# Reading a nanobody interface with ParE

A helical glutamate stands out on the bacterial plasmid stabilization system protein ParE: although charged, it sits beside a stretch of hydrophobic side chains. ParE is our target, and the binder is a nanobody of 123 residues. All structures and binding outcomes here are computed predictions, not measurements.

Target sequence: MPVAQKDMLEIVRYISKTLNNSDAADRLATELIVAAESVLPFPYASPVYTSVRPLKHEYRKQFVQNYIMFYWVDEKKKRVTIARVVYAKSDYKQLLE

Starting binder: DVQLVESGGGLVQPGGSLRLSCVASGFNFGRSLMGWVRQAPGKGLEWVSDILGIFFINYADSVKGRFAISRDNAKNTLYLQMNRLKPEDTAVYYCARHSLLRRHDPENGVDIAGQGTQVTVSS

Predicted structure:
């Protein structure tokens, strides 16, 4: 299944701007890209995120270090969409649509 | 111990092809941004290409469409297929582990590099 390639560089640039430790930002950005690619062979393997609030998509979550990568599978376009990357202990439930 | 060992260089005629290999050891190759830099005679280091995972692949404009980077994580091996070689591709090619955030800065964006393999493109 091909990945709908979002501009991974934009995600990496965003992460580097939010961290003040360039080595830690580099490692996190690297691990996020690896994690995003690891979803492609088995996009339904990660657990579905259960929310009491109605959401636009069936989000799945994958932990990367202290962060959660939320994504959903676009079956019509045969791609995976990375929706958010958030700190695991944040109030992230309000950030999902 | 961290090592990168390049091979596959040589002398070829313009229009020819070469395939470079780099065997890595001593670190998590599969989770590293790996790539190639080169140094032509009398010039500084030039970033050529890098790869993270299987799909995060980038090329310098000067080599797009002619070079193809790939990796085999089971063999801890990085490859560079070089086609339609030109005399200006003559350089020592170094396999390297790159920083994702500083990837286009070879002096500050490479934390390990191999010994290099010479590629000479000449009639």
């Amino acid at each position: 299944m091909p990945v709908a390639q979002k501009d991974m560089l934009e995600i990496v640039r965003y992460i580097s701007k939010t961290l003040n430790n360039s080595d830690a930002a580099d490692r996190l950005a690297t691990e996020l890209i690896v994690a995003a690619e690891s979803v492609l062979p088995f996009p339904y393997a990660s657990p579905v995120y259960t929310s009491v609030r109605p959401l636009k998509h069936e989000y799945r979550k994958q932990f990367v270090q202290n962060y959660i990568m939320f994504y959903w599978v676009d079956e019509k376009k045969k791609r995976v969409t990375i929706a958010r990357v958030v700190y695991a202990k944040s109030d992230y439930k309000q950030l999902l649509e | 111990d961290v090592q990168l060992v390049e091979s596959g260089g040589g002398l070829v005629q313009p229009g020819g092809s070469l395939r470079l290999s780099c065997v890595a050891s001593g670190f998590n190759f599969g989770r590293s941004l790996m790539g190639w830099v080169r140094q032509a005679p009398g010039k500084g280091l030039e970033w050529v290409s890098d790869i993270l995972g299987i799909f995060f692949i980038n090329y310098a404009d000067s080599v797009k469409g002619r070079f193809a980077i790939s990796r085999d994580n089971a063999k801890n091996t990085l490859y560079l297929q070089m086609n339609r070689l030109k005399p200006e591709d003559t350089a020592v090619y170094y396999c390297a582990r790159h920083s994702l955030l500083r990837r286009h800065d070879p002096e500050n964006g490479v934390d390990i590099a191999g010994q290099g393999t010479q590629v000479t493109v000449s009639s």

Numbering runs sequentially along each chain rather than following an antibody scheme. The glutamate is target E37, which forms backbone hydrogen bonds with binder I54, F55 and F56. In another binder loop, S99, L100 and L101 hydrogen-bond to target D26. Every mutation is in the binder, and each design is compared with its parent, the best design so far.

## The helical face

Does L100V affect how the binder binds the target?

Prediction: It seems to, and binding weakens. Binder L100 rests against target V12, A29 and I33, with a backbone hydrogen bond to D26. The variant cannot be placed reliably, but valine, one carbon smaller, may fill this hydrophobic patch less well.

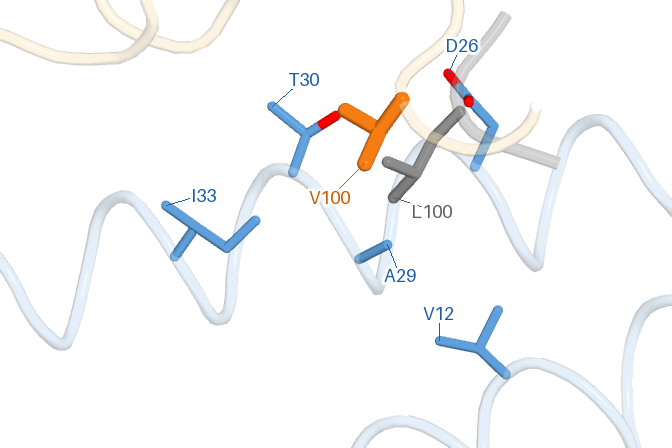
L100V beside target V12, D26, A29, T30 and I33, with the old side chain gray, the new one orange and target residues blue. These views use one predicted model apiece and draw its polar contacts as dashes; the text goes by what most predictions agree on, which may be fewer bonds.

Does R31I improve, impair or maintain binding?

Prediction: It likely impairs binding. Binder R31 forms a salt bridge with target E31, which isoleucine cannot do. The variant has no dependable pose, so it is unclear whether that bridge is what matters.

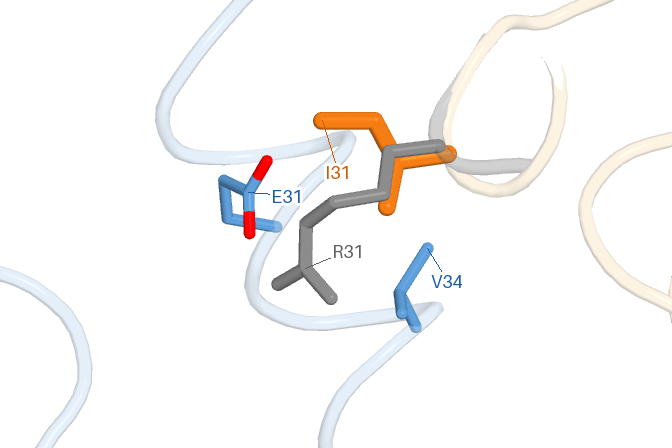
R31I, overlaid on the parent's pose, near target E31 and V34.

Which label fits R31K with F56R: beneficial, detrimental or neutral?

Prediction: Detrimental. Lysine keeps the charge of binder R31, but arginine puts a new charge where binder F56 meets the nonpolar target residues M8 and I33. That mismatch is a plausible cause, although the pose is uncertain and neither mutation is tested alone.

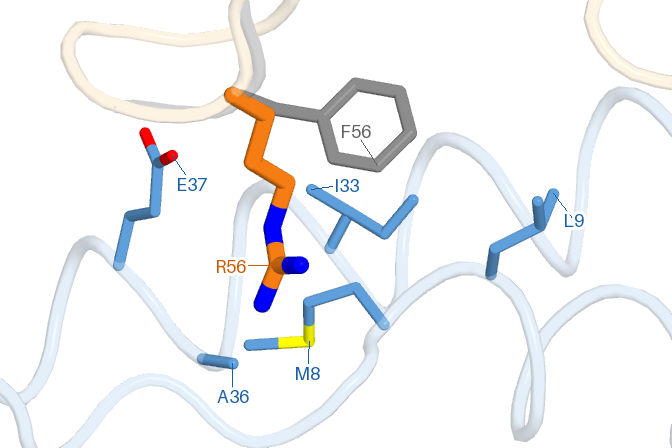
F56R, overlaid on the parent's pose, near target M8, L9, I33, A36 and E37.

## The two ends of the site

Does F55Y change how well the binder holds the target?

Prediction: It seems to, and binding improves greatly. Binder F55 lies against target E37 and L40. Tyrosine keeps those contacts and the backbone hydrogen bond to E37, and also reaches target P2 and V3. Its hydroxyl may extend the ring toward the target's N-terminus while suiting a partly exposed edge. Elsewhere, binder L101 gains contact with target I15. This design becomes the parent.

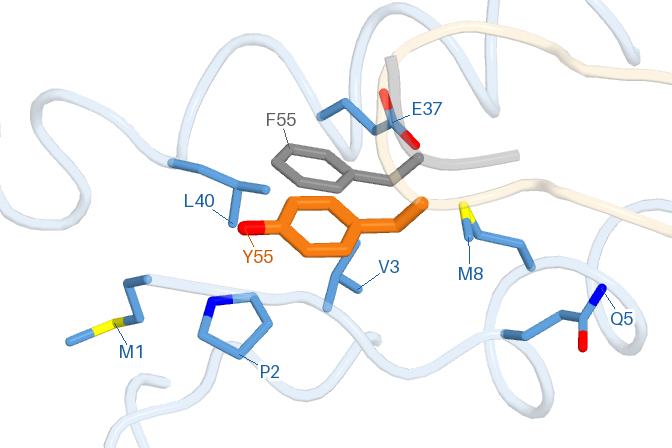
F55Y among target M1, P2, V3, Q5, M8, E37 and L40.

Would you expect R102L to improve, impair or maintain binding?

Prediction: It likely impairs binding severely. In the parent, binder R102 forms a salt bridge with target D23 and a hydrogen bond to the backbone of N21. A leucine side chain can supply neither, which may explain why no reliable pose emerges.

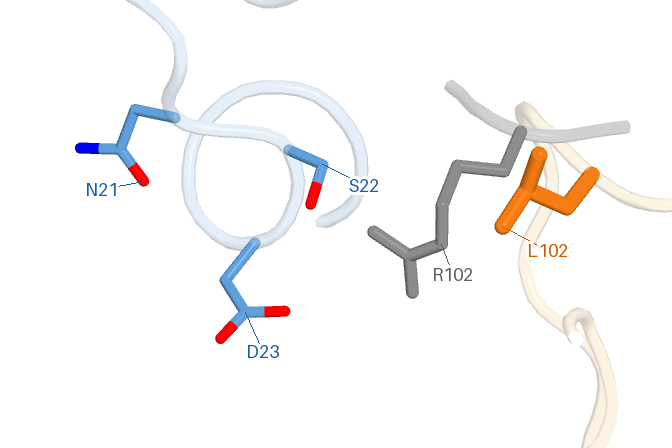
R102L beside target N21, S22 and D23.

Is I54A beneficial, detrimental or neutral?

Prediction: Beneficial. Binder position 54 holds target E37 through a backbone hydrogen bond, which alanine preserves, so the larger side chain may be unnecessary. Meanwhile, binder R31 loses its salt bridge to target E31, and binder L100 loses contact with target I33. The contacts do not explain the gain. I54A joins F55Y in the parent.

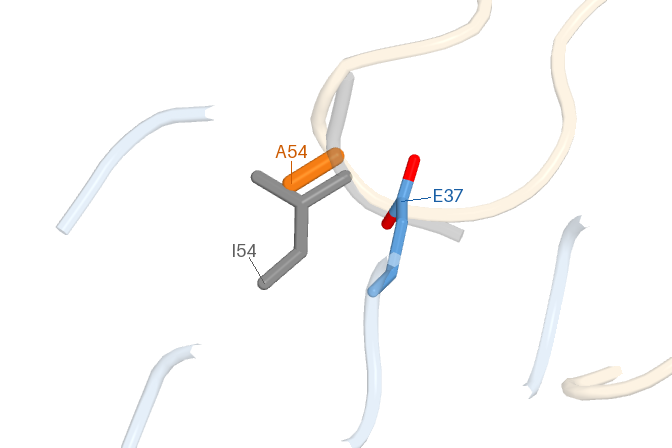
I54A next to target E37.

Does R102K affect binding?

Prediction: It doesn't appear to. Binder R102 touches target N21, bonds to its backbone and pairs with D23, whereas lysine only grazes N21 and D26. Positive charge near this acidic patch may therefore matter more than the exact contacts. The parent keeps arginine.

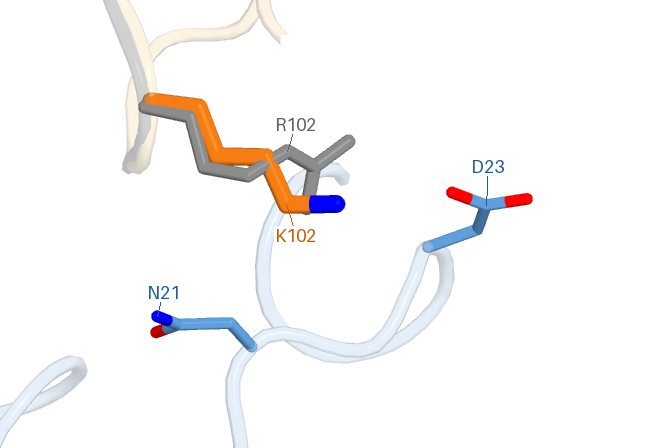
R102K beside target N21 and D23.

## The hydrophobic center and its borders

Do F56L and L100F together improve, impair or maintain binding?

Prediction: They likely impair it greatly. In this parent, binder F56 nestles among target M8, L9, V12 and I33, while binder L100 meets target V12, A29 and T30. The variant has no trustworthy pose. Both replacements are hydrophobic, suggesting that shape matters too, but their effects cannot be separated.

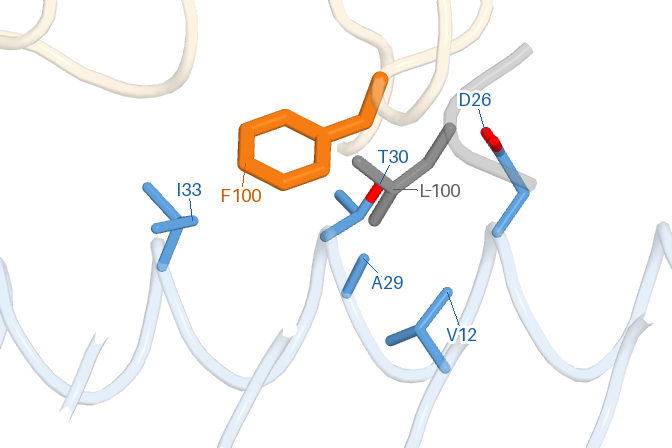
L100F among target V12, D26, A29, T30 and I33.

How would you label G53R: beneficial, detrimental or neutral?

Prediction: Strongly detrimental. Binder G53 only brushes target E37, yet with arginine the complex cannot be modelled with confidence. Glycine may provide the room or backbone flexibility that its neighbors need to bond with E37.

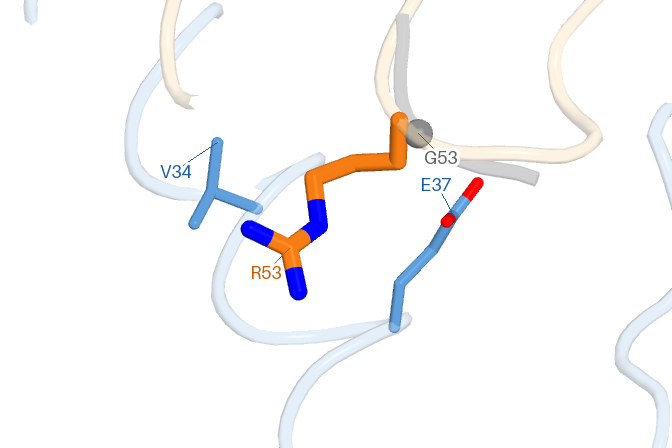
G53R, overlaid on the parent's pose, near target V34 and E37.

Does N58R make a difference to binding?

Prediction: It seems to, and binding weakens sharply. Binder N58 hydrogen-bonds to target Q5, whereas arginine makes only glancing contact with Q5 and L9. The short amide probably suits this distance better. Binder L100 regains contact with target I33, but that does not compensate.

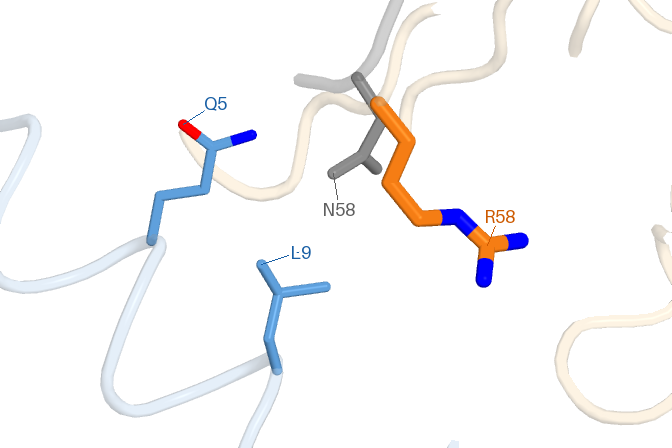
N58R beside target Q5 and L9.

## The charged rim

On the current parent, does R31I improve, impair or maintain binding?

Prediction: It likely impairs binding greatly. Binder R31 has no salt bridge to lose here, and both arginine and isoleucine merely skim target T30 and V34. Binder Y55 loses target V3, while binder L100 gains target I33. The local contacts do not account for so large a drop.

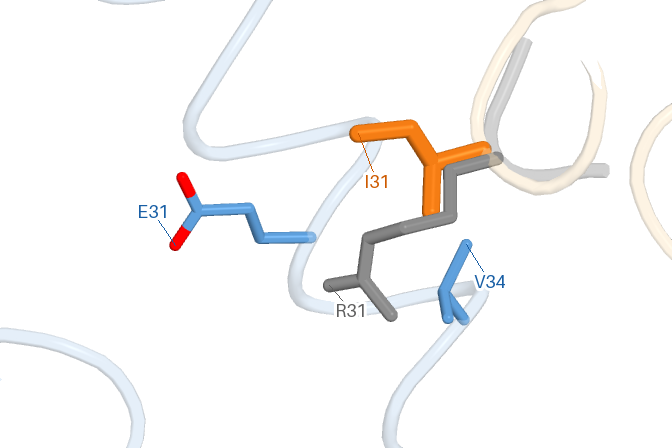
R31I near target E31 and V34.

Is L101F with R102Y beneficial, detrimental or neutral?

Prediction: Strongly detrimental. Binder L101 sits against target N21, A25 and D26, and binder R102 pairs with target D23. The aromatic replacements add bulk and remove the charge, leaving the pose uncertain. Either change could be responsible.

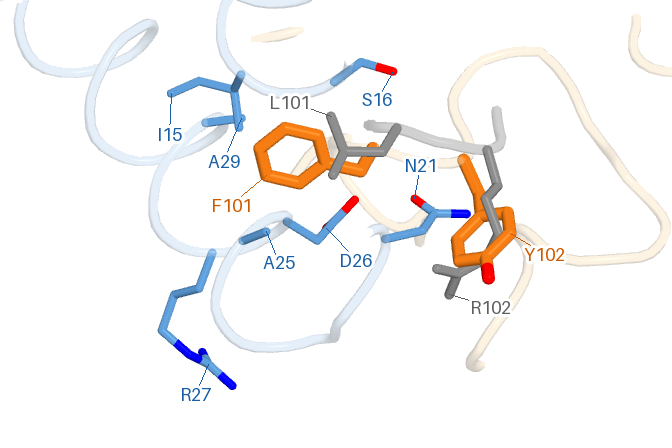
L101F and R102Y, overlaid on the parent's pose, near target I15, S16, N21, A25, D26, R27 and A29.

Does combining R31Y and R102S affect binding?

Prediction: It seems to, and binding weakens greatly. Binder Y31 settles against target E31 and V34, but binder S102 makes no lasting contact, giving up target N21 and D23. Binder F56 also loses target V12. The missing charge at 102 is a reasonable suspect, though tyrosine may contribute despite its added packing.

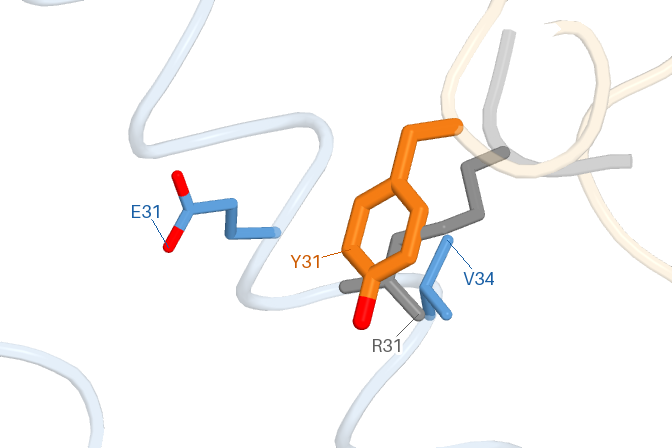
R31Y beside target E31 and V34.

Does R102T improve, impair or maintain binding?

Prediction: It likely impairs binding severely. Threonine is polar, but short and uncharged, so it cannot replace the salt bridge from binder R102 to target D23. No convincing pose emerges, and polarity alone appears insufficient here.

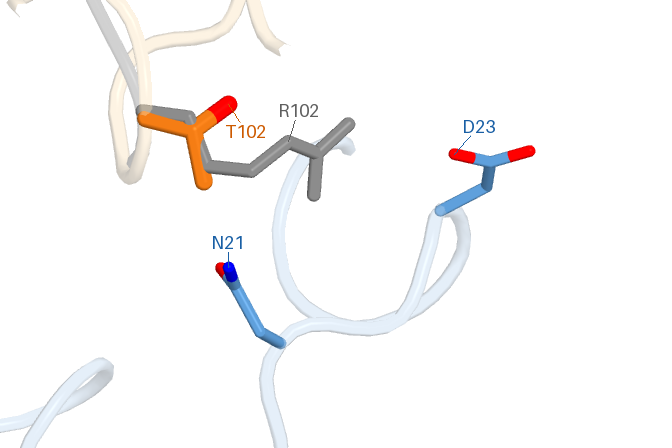
R102T, overlaid on the parent's pose, near target N21 and D23.

## Packing along the helices

Which label fits M34I with L100I: beneficial, detrimental or neutral?

Prediction: Beneficial. Binder I100 keeps target V12 and A29 and the backbone hydrogen bond to D26, while its packing shifts from T30 to D26. Isoleucine has leucine's size with different branching, which may fit better. Binder position 34 has no persistent target contact before or after, but could act within the nanobody. Neither mutation can be credited alone, and both pass into the parent.

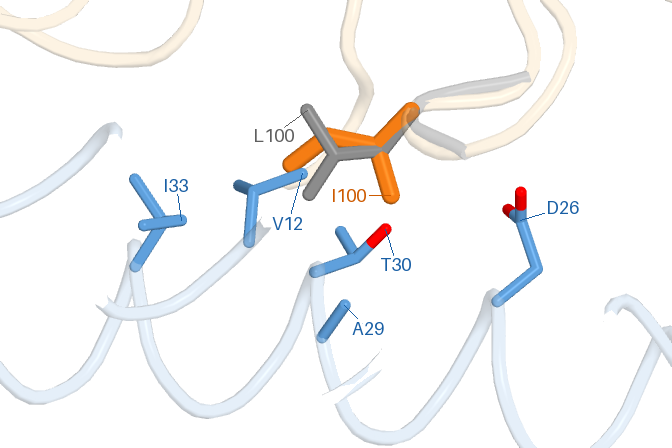
L100I among target V12, D26, A29, T30 and I33.

Does F56I alter how the binder binds the target?

Prediction: It seems to, and binding weakens sharply. The ring of binder F56 spans target M8, L9, V12 and I33. The variant cannot be positioned reliably, and the smaller, branched isoleucine probably fails to cover that broad surface.

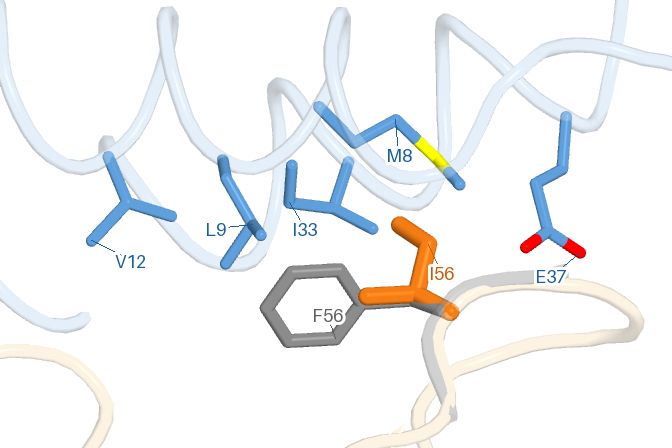
F56I, overlaid on the parent's pose, near target M8, L9, V12, I33 and E37.

Would L52F improve, impair or maintain binding?

Prediction: It likely impairs binding greatly. Binder L52 fits against target I33 and V34. Phenylalanine is also hydrophobic, but its larger, rigid ring may crowd this spot. The uncertain pose leaves that unconfirmed.

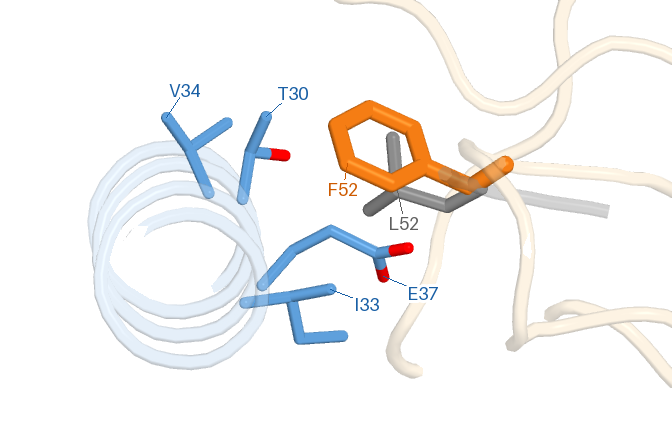
L52F beside target T30, I33, V34 and E37.

## The loop beside the glutamate

Is G53S beneficial, detrimental or neutral?

Prediction: Strongly detrimental. Binder G53 has only faint contact with target E37, yet serine leaves the binder without a clear placement. Even a small side chain may disturb the loop, perhaps because it needs backbone angles that favor glycine.

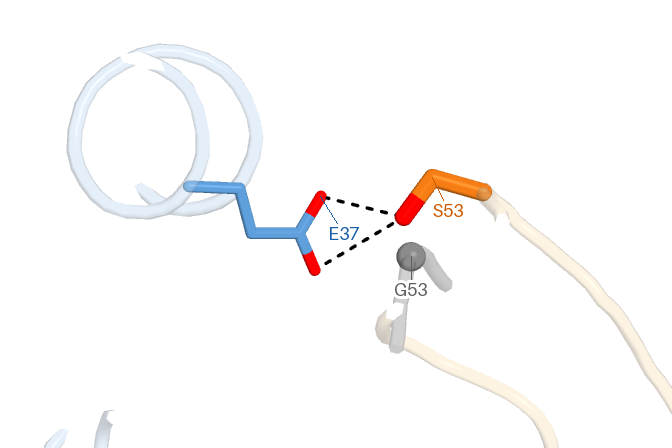
G53S next to target E37.

Does G53N affect binding?

Prediction: It seems to, and binding weakens greatly. Asparagine could in principle hydrogen-bond to target E37, which binder G53 scarcely reaches, but no dependable pose results. As with arginine and serine, the likely difficulty is having a side chain here at all.

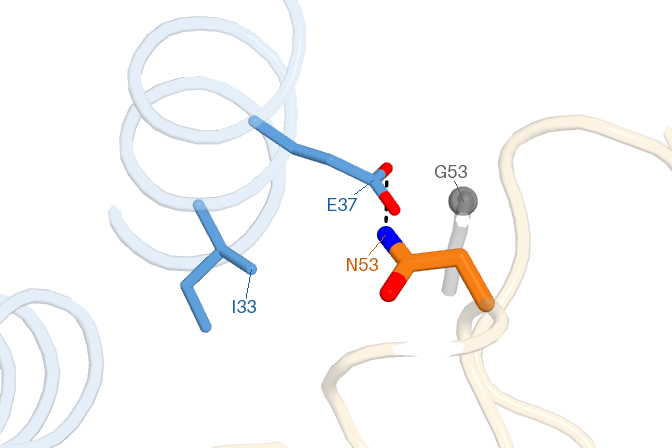
G53N near target I33 and E37.

## The whole interface

The best design carries M34I, I54A, F55Y and L100I. It is predicted to bind far better than the starting binder, and its interface is modelled with confidence.

Final binder: DVQLVESGGGLVQPGGSLRLSCVASGFNFGRSLIGWVRQAPGKGLEWVSDILGAYFINYADSVKGRFAISRDNAKNTLYLQMNRLKPEDTAVYYCARHSILRRHDPENGVDIAGQGTQVTVSS

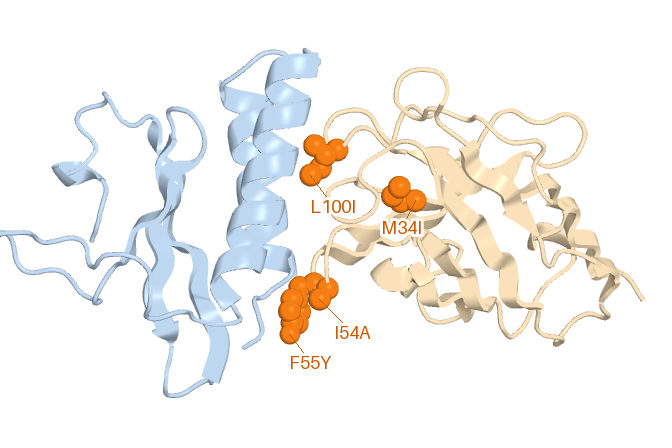
The final complex, with the target pale blue, the binder pale orange and side chains that differ from the start as orange spheres.

The predictions favor a closely fitted hydrophobic center. They prefer phenylalanine at binder 56 against target M8, L9, V12 and I33, and leucine at binder 52 against target I33 and V34. Binder 100 suits a leucine-sized side chain over target V12 and A29, with isoleucine doing best when accompanied by M34I. Binder L101 stays against target S16, A25 and D26.

Around that center, the favored design keeps backbone hydrogen bonds to target E37, D26 and Q5. Tyrosine at binder 55 reaches the target's N-terminus, alanine suffices at binder 54, and asparagine at binder 58 bonds to target Q5. Binder 102 appears to need a positive charge, from arginine or lysine, near target D23.

The predictions disfavor replacing binder G53 or R31, even though both make little contact in the final complex. They also argue against shrinking binder 56 or 100, enlarging 52, putting arginine at 58 or removing the charge at 102.